Target, a Paracoccus monooxygenase (possibly a single domain of it): MQLIVRYTHADPATFRTAFDADAEDRGRNGLTLLQLWREDDGHSWALFQVGNPKAARDYLKGAAAVFAAQAGVTATDAHFVETV

Starting binder, a 125-residue nanobody: DVQLVESGGGLVQPGGSLRLSCAASGRSISTMVMGWFRQAPGKAREFVVAIDWEGKIYDAVSLEGRFTISRDNAKNTVYLQINSLRPEDTAVYYCASIDVEAFGGGRSYKLKVYWGQGTLVTVSS

The two are predicted to dock like this:
């Protein structure tokens, strides 16, 4: 199971700094970064391996808010996906 | 589509207590994550505490439990109780609301962030 996320952000450098700083907290919630892409100056994409689906959902409901505020993220669109 | 207005800031002495309010309008906060952040002069905005719609609290470990969030959905209002105030707590305090929507039985999530204008807390003799 993986999690694919699109972030809408105000500033790519601010986003990247906060994104890198959030890695330990994501890891504690079973999210391991597989890939990070920049779409344009206002959008980035990330793919995560999901080791604990319940912890990942709890992270998305709560701790992701702290990350979003620090990263200048104004919107997130996240999907749990399976390999086919 | 959510407006947030913080109030209750002011000048307080070290060791004192203060209660901040965040009045929301435009939408009910009952399904949102609500949080408090602060920004001291010349510093980055810092996470203080948040509460989700199920009442789970997320707090910054470095603040040693001196900051307590509560919500009153009937008044569409969130509160921050600040105890044992220190000079380093001097900052503009911001309320944030995060609309987190789950779809497909929790298979998909959408998040939007809204900010208030802030209220100044000054801790000084």
């Amino acid at each position: 199971m993986q999690l694919i996320v699109r972030y809408t952000h105000a500033d790519p450098a601010t986003f990247r700094t906060a994104f890198d700083a959030d890695a330990e907290d994501r890891g504690r919630n079973g999210l391991t970064l597989l890939q990070l892409w920049r779409e344009d100056d206002g959008h980035s994409w990330a793919l995560f391996q999901v080791g604990n689906p319940k912890a990942a959902r709890d992270y998305l409901k709560g701790a992701a808010a702290v990350f979003a505020a620090q990263a200048g993220v104004t919107a997130t669109d996240a999907h749990f996906v399976e390999t086919v | 589509d959510v407006q947030l207005v913080e109030s209750g800031g002011g000048l307080v002495q070290p060791g004192g207590s203060l209660r901040l309010s965040c009045a929301a309008s435009g939408r009910s906060i009952s399904t949102m994550v609500m949080g408090w952040f602060r920004q001291a002069p010349g510093k980055a905005r810092e996470f203080v505490v948040a509460i989700d719609w199920e009442g789970k609290i997320y707090d910054a470990v470095s603040l040693e439990g001196r900051f307590t969030i509560s919500r009153d959905n009937a008044k569409n209002t969130v509160y921050l109780q600040i105890n044992s105030l220190r000079p380093e707590d001097t900052a503009v305090y911001y309320c944030a609301s995060i609309d987190v929507e789950a779809f497909g039985g929790g298979r998909s999530y959408k998040l939007k962030v809204y900010w208030g204008q802030g209220t100044l807390v000054t801790v000084s003799s």

The site comprised a helical stretch of the target, Arg57 to Gln70, and the strand from Thr74 to Phe80. The binder's CDR3 paired with that strand through backbone hydrogen bonds, while side chains from all three CDRs and the framework lay against the helix. Numbering ran sequentially along each chain, without an antibody scheme. All structures and effects came from computational prediction, and none was measured. The starting binder served as the first lead.

V100Y+R107F+K110R, all in CDR3, was predicted to be worse than the current lead. Tyr100 pressed more fully on target Leu60 and Lys61, and Phe107 kept the backbone bond to target Phe80, but Arg110 only grazed target Asp77, where lysine had packed. No single cause could be isolated.

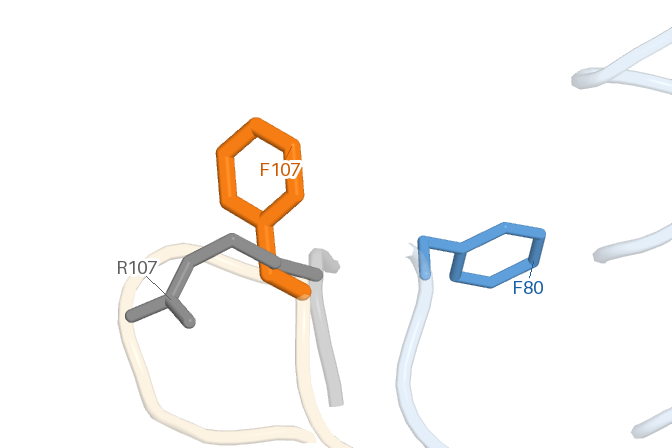
R107F beside target Phe80, with the old side chain gray, the new one orange and target residues blue. Throughout, dashed lines are the polar contacts of just the one model drawn; a bond that most other predictions lack is treated as absent in the text.

Predicted binding with K56R held. Neither lysine nor arginine at this CDR2 position made steady contact with the target, and the lead was kept.

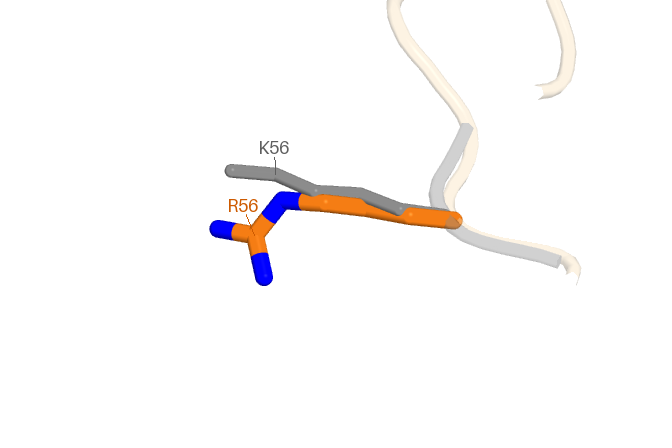
K56R, with the old binder laid onto the new pose and no target residue close enough to draw.

The CDR3 variant V100F+G106D+Y109F+L111F was expected to bind far less strongly than the current lead. Phe109, lacking the tyrosine hydroxyl, lost target Lys61, although Phe100 now packed there. Asp106 gave up the backbone hydrogen bond to target Arg57, while Phe111 preserved leucine's contacts with target Thr76. The losses along the helix may have outweighed the added aromatic bulk.

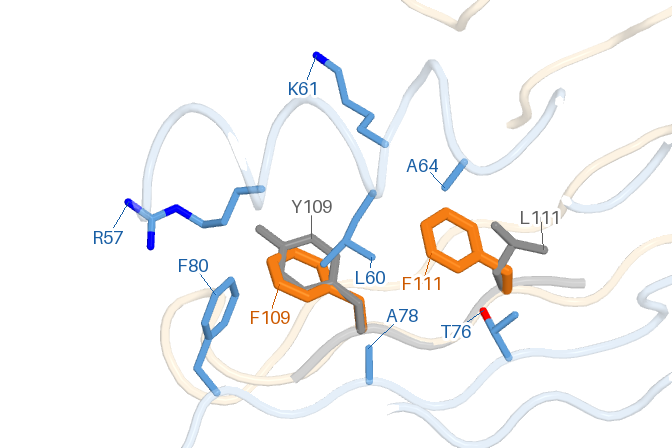
Y109F and L111F near target Arg57, Leu60, Lys61, Thr76 and Phe80.

Set against the current lead, V33A+Y58F+G106S+S108P was far inferior in modelled binding. No reliable pose emerged. Binder Val33 (CDR1) and Tyr58 (CDR2) had rested on target Ala65 and Gly62, and in CDR3, Gly106 and Ser108 had hydrogen-bonded to target Arg57 and His79. Proline lacks serine's hydroxyl and restricts the backbone, making it a plausible but unproven cause.

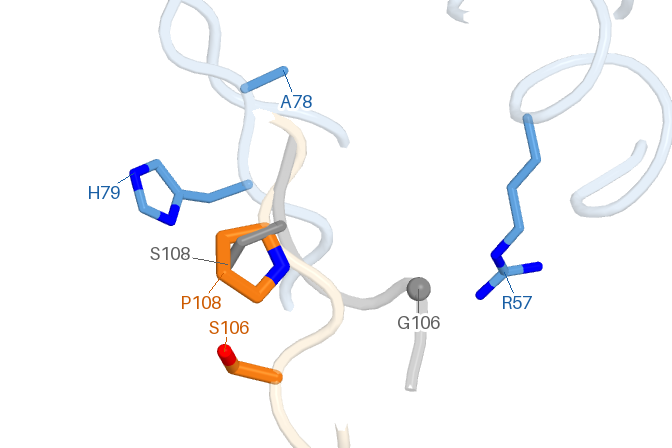
S108P and G106S with target Arg57, Ala78 and His79.

Y58I+G106M+S108T+K112Q was predicted to be equivalent to the current lead, which stayed. Binder Ile58 lost contact with target Gly62, but Met106 retained the backbone bond to target Arg57, and Thr108, still carrying a hydroxyl, bonded to target His79. Gln112 in CDR3 remained as peripheral as lysine. Glycine thus appeared dispensable at 106.

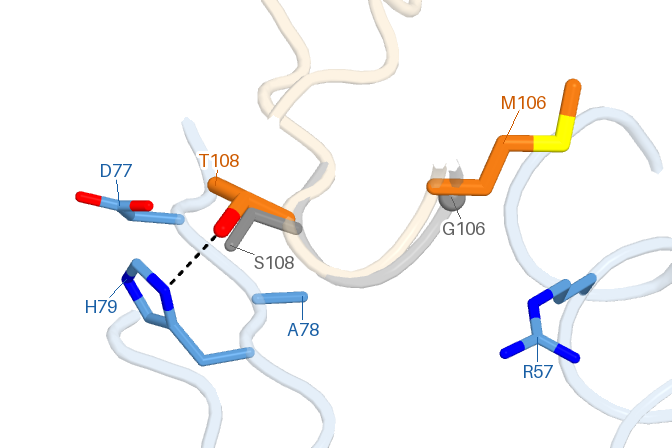
S108T and G106M with target Arg57, Asp77, Ala78 and His79.

Computed binding with G106L+Y109N+K110L+V113I worsened sharply. The CDR3 variant could not be placed with confidence. Tyr109 had bridged target Arg57, Leu60, Lys61 and Phe80, a surface that small, polar asparagine probably could not cover. However, the residues contacting target Arg57, Asp77 and Thr74 had changed alongside it.

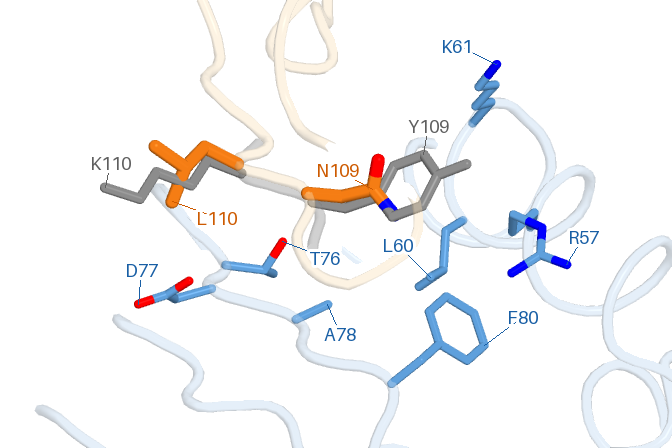
Y109N and K110L near target Arg57, Leu60, Lys61, Asp77 and Phe80.

The Y58N variant was expected to bind about as strongly as the current lead and was not adopted. The CDR2 tyrosine had packed on target Gly62, whereas asparagine just brushed target Val66. The ring apparently contributed little in this background.

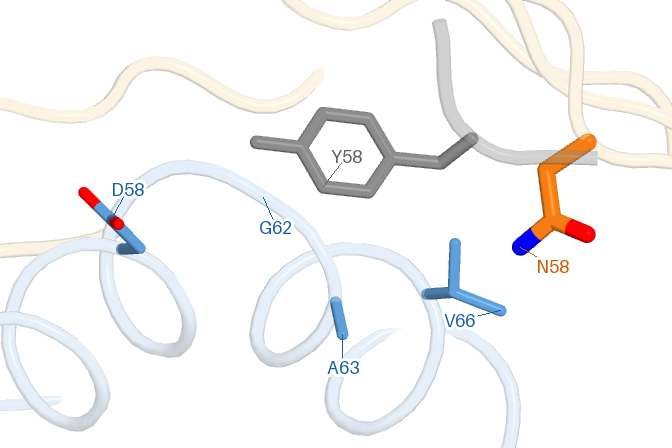
Y58N with target Asp58, Gly62, Ala63 and Val66.

In modelled binding, M32F was indistinguishable from the current lead, which was retained. This CDR1 position had no lasting target contact with either hydrophobic side chain.

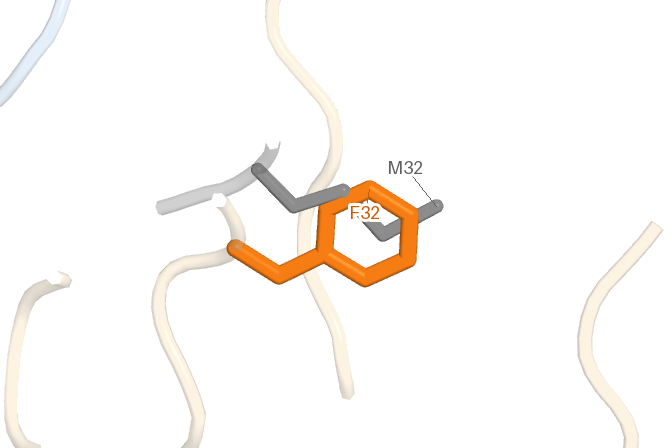
M32F, with no target residue near enough to be shown.

K56R+G106S+Y109P+K112R was predicted to be far worse than the current lead. It yielded no dependable pose. Proline at 109 removed both the aromatic ring and the amide hydrogen available for strand pairing, where tyrosine had bonded to target Ala78. K56R had been neutral alone, which pointed toward the CDR3 substitutions.

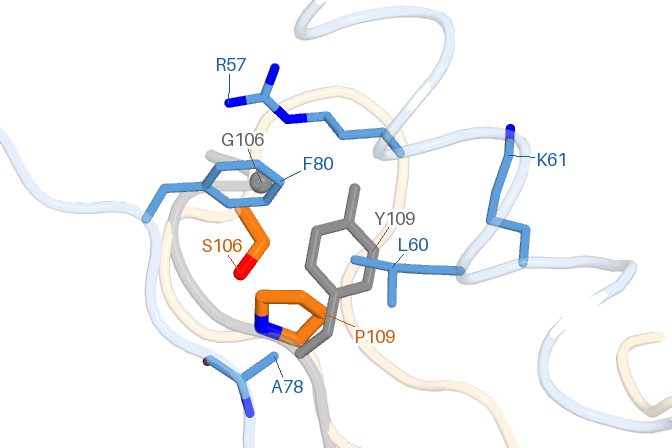
Y109P and G106S with target Arg57, Leu60, Lys61, Ala78 and Phe80.

Predicted binding with I98V+R107T+K112I, all in CDR3, improved, and this variant became the current lead. Val98 still packed on target Ala65, Thr107 kept the backbone bond to target Phe80, and Ile112 only skimmed target Thr74 and Ala75. Binder Tyr58 gained target Ala63, while binder Lys110 loosened from target Asp77. These shifts hardly explained the gain, though β-branched threonine and isoleucine may have favored the strand conformation.

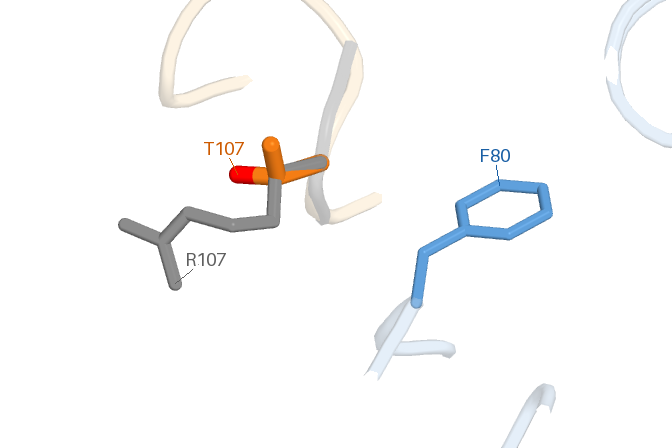
R107T beside target Phe80.

The T31R+M32H+T107K+K110R variant was expected to bind more strongly than the current lead, and replaced it. Arg110 formed a salt bridge with target Asp77, which lysine had scarcely reached. The two CDR1 positions stayed off the target, Lys107 kept the backbone bond to target Phe80, and binder Val113 lost packing on target Thr74. The charge pair was the likeliest contributor, but K110R had formed no such bridge in the first variant, so it seemed to depend on context.

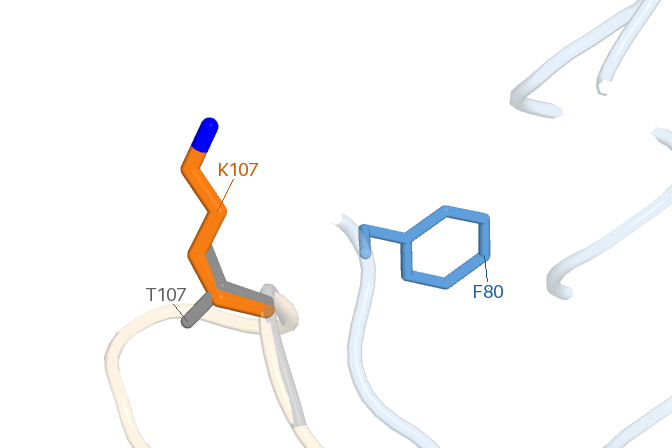
T107K beside target Phe80.

Against the current lead, S108I+Y109T+R110K+I112Y was inferior in modelled binding. Ile108 packed on target His79 without serine's hydrogen bond. Thr109 kept its backbone bond but held only target Leu60 of tyrosine's packing partners, and Lys110 touched target Asp77 without a salt bridge. Tyr112 lay on target Ala75, as isoleucine had in the lead. Backbone pairing apparently could not offset the side-chain losses.

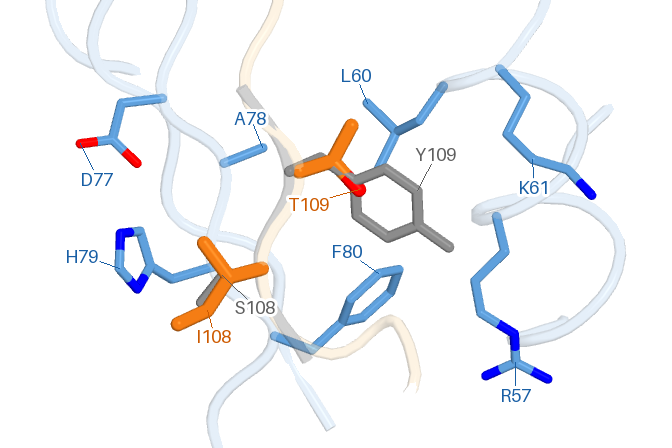
Y109T and S108I near target Arg57, Leu60, Lys61, His79 and Phe80.

S108V+Y109V+R110M+I112T was predicted to be far worse than the current lead. The side-chain hydrogen bond to target His79 again disappeared, and Val109 packed only on target Leu60. Uncharged Met110 could not form the bridge to target Asp77, and Thr112 left target Ala75. Binder Phe37 and Tyr58 also lost helix contacts, suggesting that the disturbance spread beyond CDR3.

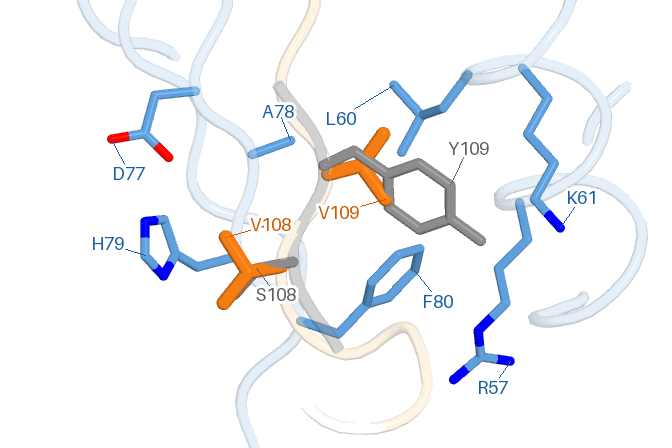
Y109V and S108V near target Arg57, Leu60, Lys61, His79 and Phe80.

Computed binding with V33F worsened. The CDR1 valine had packed on target Ala65, and phenylalanine added target Gly62 and Val66. Yet binder Tyr58 lost target Ala63 and Val66, and binder Val113 lost target Ala68. The larger ring probably crowded its neighbors off the helix.

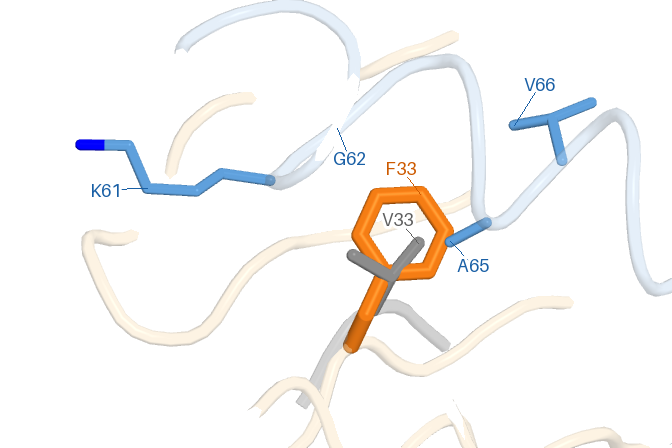
V33F with target Lys61, Gly62, Ala65 and Val66.

The Y58S+V100T+R110T variant was expected to bind far less strongly than the current lead. Binder Ser58 abandoned tyrosine's patch on target Gly62, Ala63 and Val66, and Thr100 lost valine's packing on target Lys61. Thr110 traded the salt bridge to target Asp77 for a hydrogen bond. Since position 58 had tolerated replacement earlier, the CDR3 changes or the combined losses seemed more likely to be responsible.

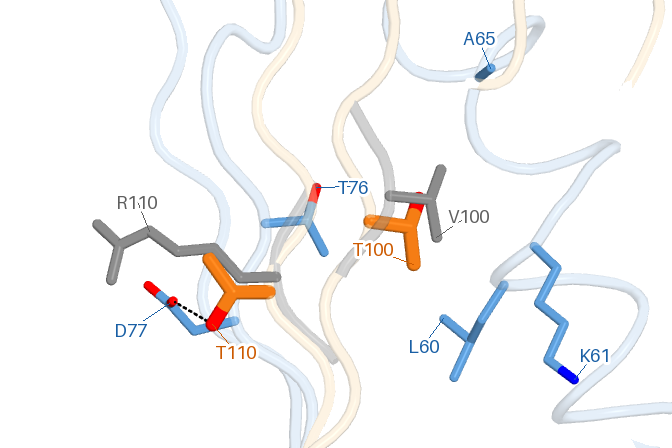
R110T and V100T with target Leu60, Lys61, Ala65, Thr76 and Asp77.

Compared with the current lead, R31T+V98I+K107R+I112R was far inferior in modelled binding. The first three substitutions restored starting residues without altering their contacts. Arg112 kept target Ala75 and added a salt bridge to target Asp77, but binder Phe37 lost target Gln70, and binder Tyr58 lost target Gly62 and Ala63. The extra charge pair may have come at the cost of the fit against the helix.

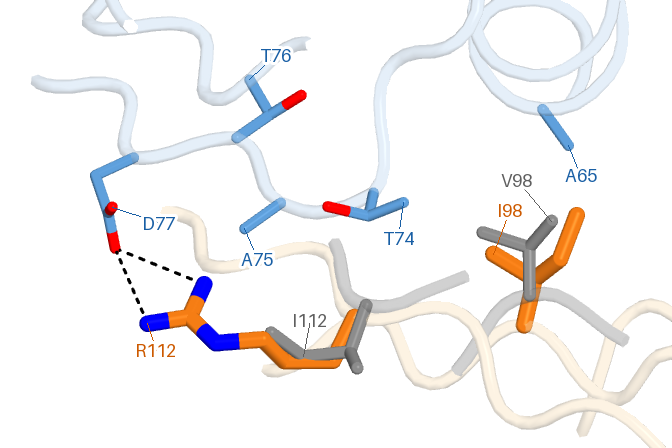
I112R and V98I with target Ala65, Thr74, Ala75, Thr76 and Asp77.

W53S was predicted to be better than the current lead and was carried forward. The CDR2 tryptophan had packed on target Lys61. Serine made no steady contact, but neighboring binder Glu54 now formed a salt bridge with that lysine. Removing the bulky ring probably let the two charges meet.

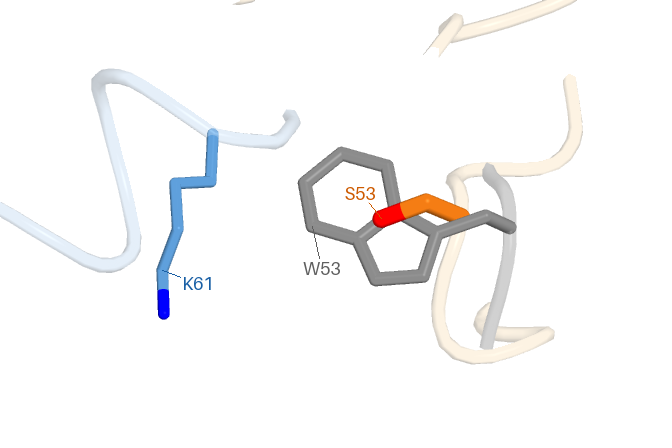
W53S beside target Lys61.

The best design overall carried T31R+M32H+W53S+I98V+R107K+K110R+K112I. It had a confidently modelled interface and was predicted to bind far better than the start.

Final binder: DVQLVESGGGLVQPGGSLRLSCAASGRSISRHVMGWFRQAPGKAREFVVAIDSEGKIYDAVSLEGRFTISRDNAKNTVYLQINSLRPEDTAVYYCASVDVEAFGGGKSYRLIVYWGQGTLVTVSS

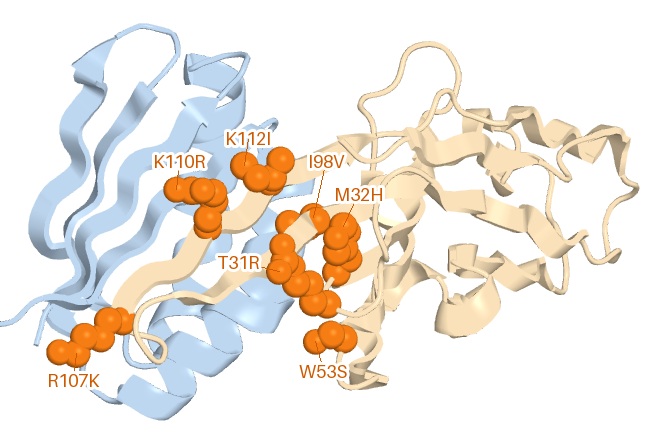
The final complex, with the target pale blue, the binder pale orange and side chains differing from the start as orange spheres.

For this target, the predictions favored a CDR3 strand whose backbone at 107, 109, 111 and 113 paired with target Phe80, Ala78, Thr76 and Thr74. Along it, they favored tyrosine at 109 to span helix and strand, a small hydroxyl side chain at 108 for target His79, arginine at 110 for target Asp77, and isoleucine at 112 over target Ala75. These preferences came from combined substitutions and remained inferences.

On the alanine-rich helix, the models favored compact valines at binder positions 33, 98 and 100, with Leu111, Val113 and framework Phe37, Phe47 and Trp115 completing the hydrophobic cover. A small residue at 53 appeared to free binder Glu54 for target Lys61, while positions 32, 56 and 58 tolerated the single substitutions tried. The predictions argued against bulk at 33 or 53, any of the tested replacements for Tyr109, proline within the paired strand, and arginine at 112.